# Minibinder variants against SLOW GREEN 1

The target was Protein SLOW GREEN 1, chloroplastic-like, from Mesangiospermae.

Target sequence: MIQGLAMVMHKNHEGPAVFEMLDRALELARSEKKVNEERNIRILTAQMHVVKGELEEALEKFQALINENPRDFRPYLCQGIVYSLLDKEKEALEQFEIYQSLVPEEFPQKKFLDDVILSARTESKQQLEKELQS

Starting binder sequence: SPLTFTERVDLMFDEGASPAAIRAEIAGQVLKEAGADKKLKEFEKAAKVLSDDELLDYEFASKLGAIAQ

A model of the two together, with the target as the first chain:
Amino acid sequence: MIQGLAMVMHKNHEGPAVFEMLDRALELARSEKKVNEERNIRILTAQMHVVKGELEEALEKFQALINENPRDFRPYLCQGIVYSLLDKEKEALEQFEIYQSLVPEEFPQKKFLDDVILSARTESKQQLEKELQS
Amino acid sequence: SPLTFTERVDLMFDEGASPAAIRAEIAGQVLKEAGADKKLKEFEKAAKVLSDDELLDYEFASKLGAIAQ
């Protein structure tokens, strides 16, 4: 799945333009001193590194975001998914536990995010097999 | 013909769009480039009714969904 997504992004002629526009938007947010939007753009940029398969660079960018605001659940969830893609189960679980302790119960897409976590782990395969047998 | 992604974003910069609005446009393009047509359609519907902050949460989830597929 991740290889297929990376192949699609690699074939798309707009891929390099996405990073260029993210850099311009980041500079705009900085110039207007919109600190929260600067952070939102940095999260999206780091997620784009995951989409492109640049997993170590993504981990580094998420770690910087964690160091600056340890109460933001978003980088922890993303690091957990990256560690799962790297087959680093222990590290993934550590980040998912922190995510779960921080995510608001009313976050609009929480159930969907929990399903994404299950898909990234071997437990999603076990759950799917159980559903198909019933 | 329709504007390209770059032309749309250049126009948004020229018209003084907020960083949040530009970020949302870029997020939609990422979903389109990933071939996540269902998630893109859901994102576009959400963008019509959600505030920028609410849309941010939806963006985050939609992109992760595209990665997992």

All structures and binding effects here were computed, and would need confirming by experiment.

Trial 1. Grafting A17S onto the starting binder greatly improved its predicted grip on the target. This loop residue only grazed target Leu28, whether alanine or serine. Elsewhere, binder Glu33 gained a hydrogen bond to the backbone of target Glu14 and binder Ala34 met target Val51, while binder Phe60 left target Phe73. Serine may have suited the loop better, but its own contacts did not explain the gain. The variant became the parent, the best design so far and the basis for further substitutions.

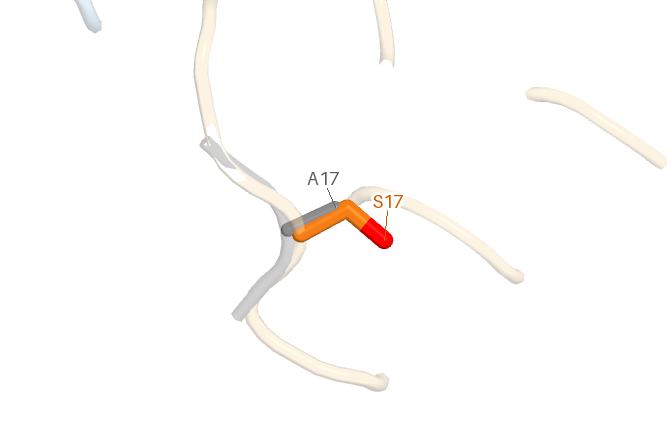
A17S, with the old side chain in gray and the new in orange; target residues, blue in close-ups, are too distant to appear here. Here and below, any dashes link polar atoms that lie close in one sampled model; the text goes by what most predictions agree on, which may be fewer bonds.

Trial 2. Binding was modelled for R23N, which hurt it badly. In helix 2 of the parent, Arg23 lay against target Glu37, Asn40 and Ile41 and formed a salt bridge with Glu37. The shorter, neutral asparagine only brushed target Asn40, Ile41 and Leu44, and the binder shifted, suggesting that both reach and charge mattered.

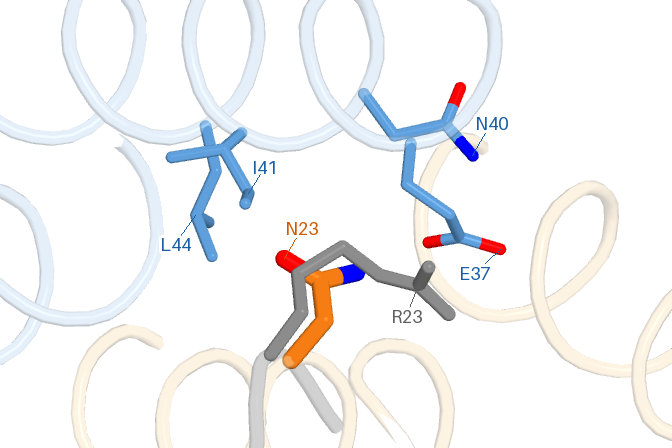
R23N with target Glu37, Asn40, Ile41 and Leu44.

Trial 3. With A20D, the binder was predicted to grip the target worse than the parent did. Ala20, in helix 2, had scarcely reached target Glu37. Aspartate made a backbone hydrogen bond with that residue and a hydrogen bond to target Asn40, but brought its negative charge close to that of Glu37, and the binder sat differently. Repulsion may have outweighed the new bonds.

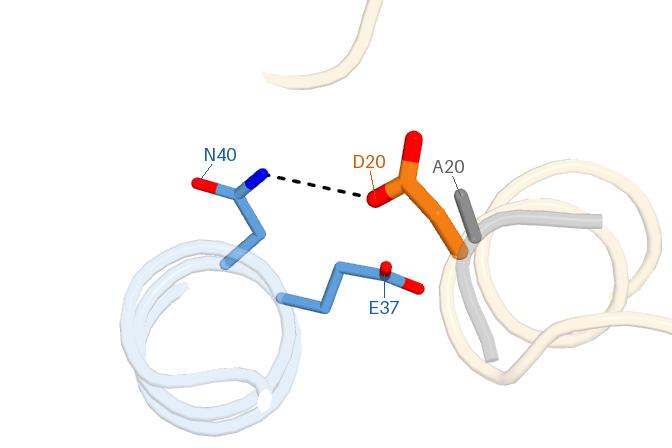
A20D with target Glu37 and Asn40.

Trial 4. D57M was, in summary, a large predicted setback. Asp57, in helix 4 of the parent, rested against Phe107 in a target loop. The methionine variant could not be placed reliably on the target, so there were no new contacts to explain the loss.

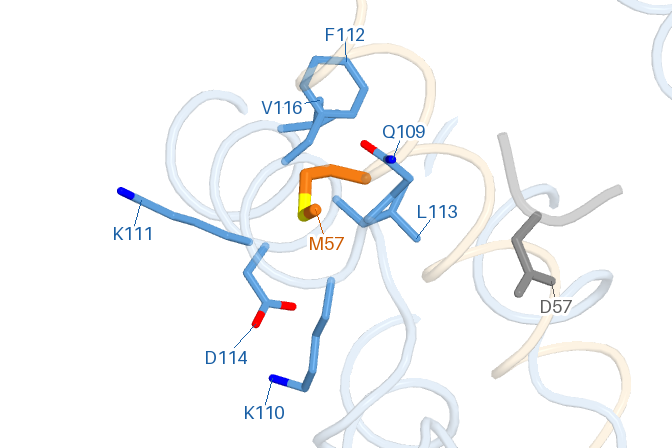
D57M laid onto the parent's pose, near target residues including Gln109, Phe112 and Leu113.

Trial 5. Predicted binding after R23H was sharply reduced. No dependable bound arrangement emerged. Histidine is shorter than arginine and mostly uncharged, so it probably could not replace the salt bridge from binder Arg23 to target Glu37.

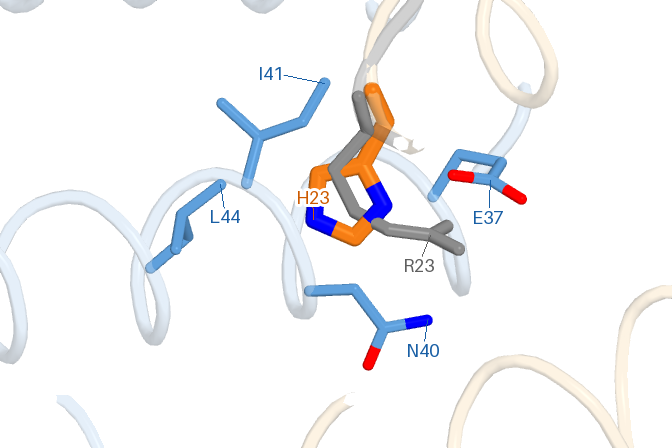
R23H with target Glu37, Asn40, Ile41 and Leu44.

Trial 6. Grafting V30T onto the parent greatly loosened its predicted grip. Val30, in helix 2, had nestled against target Leu44 and Met48, whereas the variant's position on the target was uncertain. Threonine has nearly the shape of valine, so the likely cost was a hydroxyl group facing a hydrophobic patch.

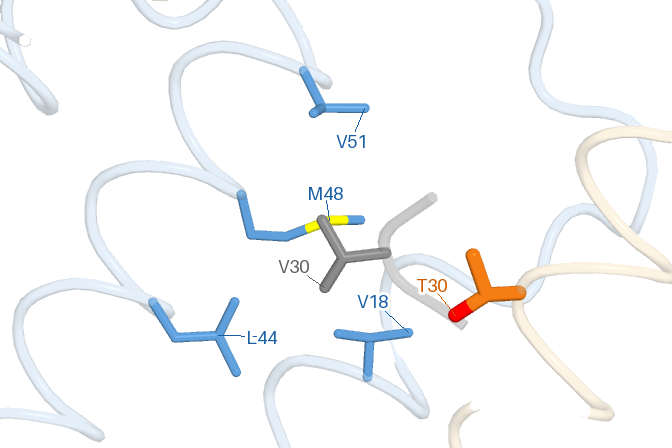
V30T laid onto the parent's pose, with target Val18, Leu44, Met48 and Val51.

Trial 7. Binding was computed for L64V, which helped it greatly. Leu64, in helix 4, had touched target Leu77 and Ile81. Valine kept both and added target Leu113, while binder Ile67 also reached target Ile81. The smaller hydrophobic side chain may have let the helix settle more snugly. A17S+L64V became the parent.

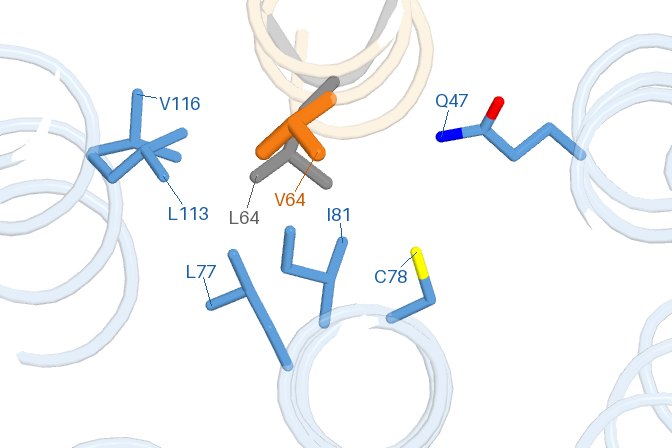
L64V among target residues including Leu77, Ile81 and Leu113.

Trial 8. With K63V, the binder was predicted to grip the target better. Lys63, in helix 4, had lain against target Leu44 and Gln47. Valine kept only Gln47, and binder Glu33 lost its hydrogen bond to the backbone of target Glu14. These losses did not account for the improvement, though removing a charge beside the hydrophobic Leu44 may have helped. A17S+K63V+L64V became the parent.

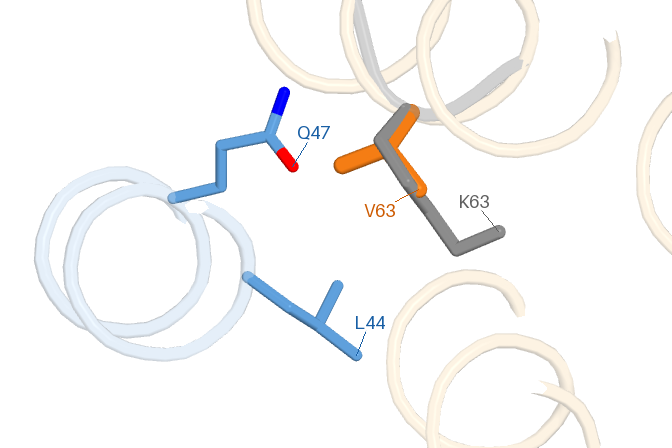
K63V with target Leu44 and Gln47.

Trial 9. R23Y amounted to a predicted setback. Tyrosine still covered target Glu37, Asn40 and Ile41, but traded the salt bridge for a hydrogen bond to the Glu37 backbone. Among other shifts, binder Ile26 gained target Leu44, while binder Pro19 left target Leu28 and Ala29. Retained packing may explain why tyrosine cost less than asparagine or histidine had in an earlier parent. Arg23 was kept.

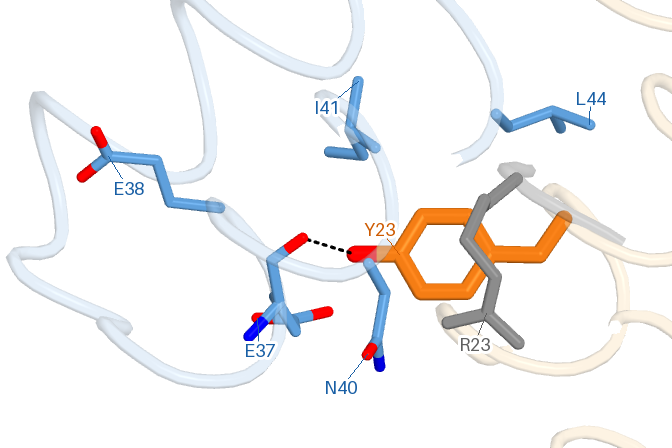
R23Y among target residues including Glu37, Asn40 and Ile41.

Trial 10. Modelled binding after V63T was essentially unchanged. Threonine hydrogen-bonded to target Gln47, which valine had simply rested against. Binder Ile67 gained contact with that glutamine as binder Phe60 lost it, and binder Val64 left target Ile81. The changes may have cancelled out, and the parent kept Val63.

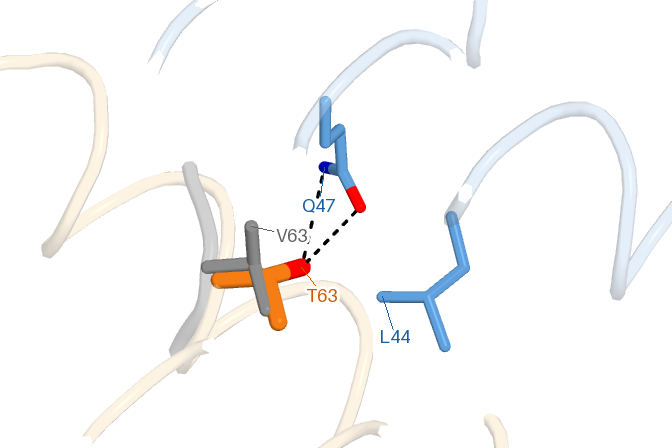
V63T with target Leu44 and Gln47.

Trial 11. Grafting I26L onto the parent left its predicted grip about the same. Either side chain reached from helix 2 to target Met21 and Leu22, suggesting that this hydrophobic patch tolerated different branching. Binder Glu33 regained its hydrogen bond to the backbone of target Glu14 without evident benefit. The substitution was not carried forward.

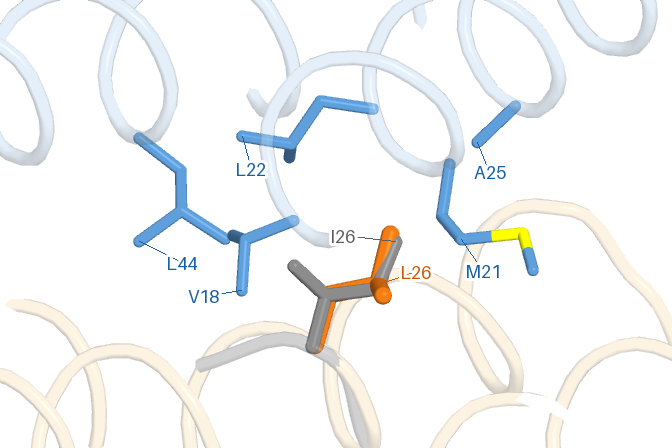
I26L among target residues including Met21 and Leu22.

Trial 12. Binding was modelled for D10E, which neither helped nor hurt it appreciably. The longer acid preserved the salt bridge from binder helix 1 to target Arg24, although binder Thr6 lost touch with target Met21. Either length appeared to serve, and Asp10 stayed in the parent.

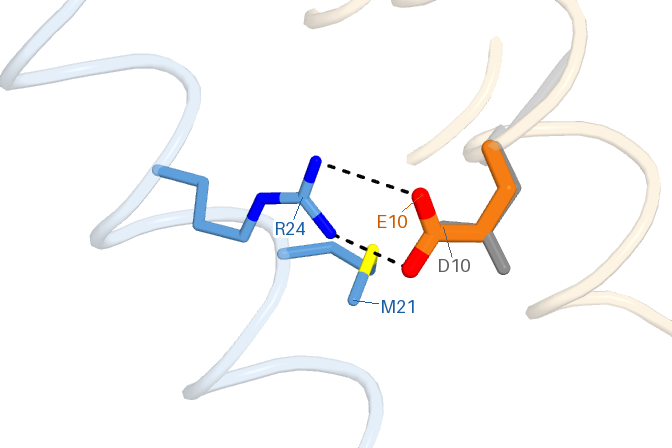
D10E with target Met21 and Arg24.

Trial 13. With I26V, the binder was expected to grip the target about as well as the parent. The smaller valine still touched target Leu22 but no longer reached target Met21. That contact seemed dispensable, perhaps because binder helix 1 also covered the methionine. The parent kept Ile26.

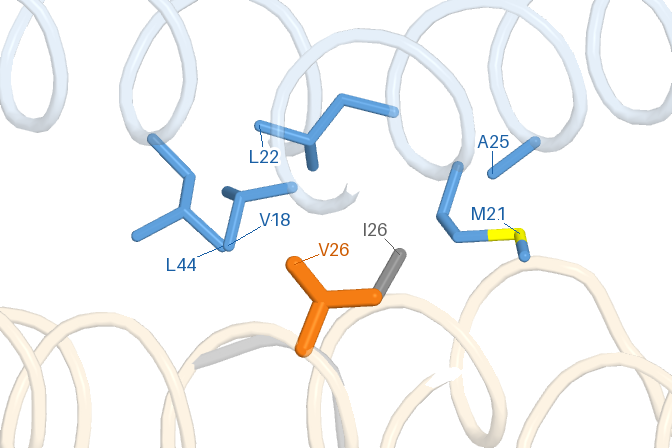
I26V with target Val18, Met21, Leu22, Ala25 and Leu44.

Trial 14. Q29E came out as a neutral change in predicted binding. Gln29, in helix 2, had touched target Glu14 and Val18, whereas glutamate touched only Val18. Like charges may have kept it away from Glu14, at little apparent cost. The parent was retained.

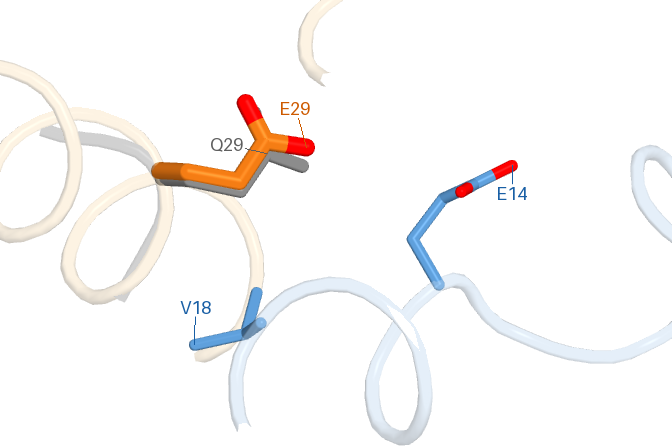
Q29E with target Glu14 and Val18.

Trial 15. Computed binding after V30R was greatly reduced. Arginine kept valine's contact with target Met48 but exchanged target Leu44 for Val18. Among the wider rearrangements, binder Phe5 left target Ala17 and binder Arg23 stopped packing against target Glu37. As with threonine, a polar group probably suited this hydrophobic patch poorly, here with added bulk and charge.

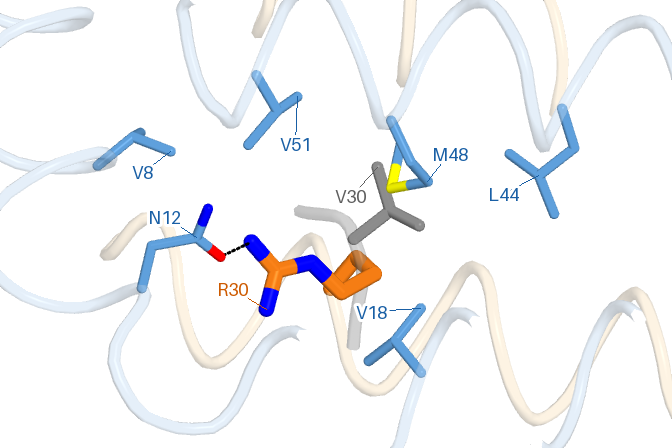
V30R among target residues including Val18, Leu44 and Met48.

Trial 16. Grafting D57V onto the parent made no real difference to its predicted grip. Valine kept the contact with target Phe107 and added target Pro108 and Gln109, but binder Phe60 left target Phe73 and binder Val64 left target Ile81. The negative charge thus seemed unnecessary, and methionine's earlier result may have reflected its length or the different parent. Asp57 was kept.

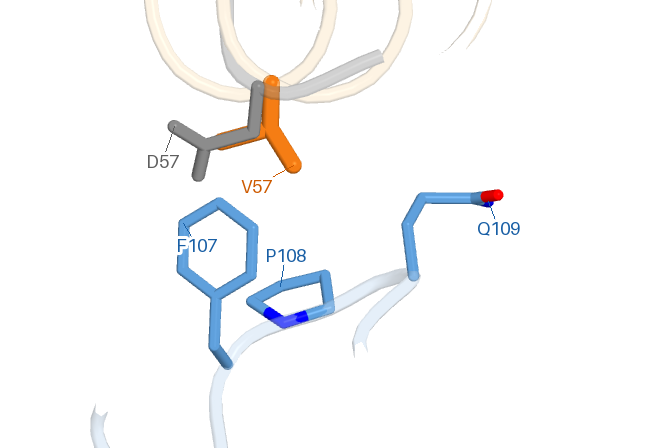
D57V with target Phe107, Pro108 and Gln109.

The best design in the series was A17S+K63V+L64V. It ranked far above the starting binder in predicted binding, and its interface was modelled with confidence.

Final binder sequence: SPLTFTERVDLMFDEGSSPAAIRAEIAGQVLKEAGADKKLKEFEKAAKVLSDDELLDYEFASVVGAIAQ

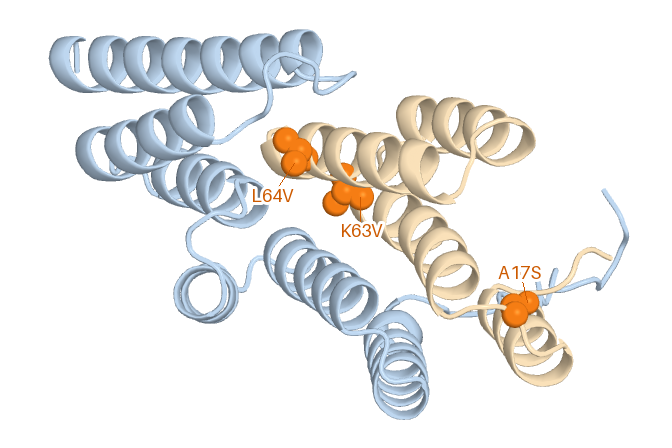
The final complex, with the target in pale blue, the binder in pale orange and the side chains that differ from the start as orange spheres.

Overall, the predictions favored a broad hydrophobic interface supported by salt bridges. In helix 1, binder Phe5, Val9 and Phe13 covered the target helix from Ala17 to Leu28. In helix 4, binder Phe60 lay among target Ile43, Gln47, Phe73 and Leu77, and binder Ala61 met target Phe112 and Leu113. These binder positions were never varied, so their importance was inferred from contacts alone.

Among the tested binder positions, the predictions favored arginine at 23, opposite target Glu37, and compact hydrophobic valines at 30, against target Leu44 and Met48, and at 64, against target Leu77, Ile81 and Leu113. They preferred serine to alanine at 17 and valine to lysine at 63, where threonine served about equally. They tolerated either acid at 10, opposite target Arg24, along with isoleucine, leucine or valine at 26, glutamine or glutamate at 29, and aspartate or valine at 57. They disfavored replacing binder Arg23, an acid at 20 beside target Glu37, a polar or charged side chain at 30, and methionine at 57.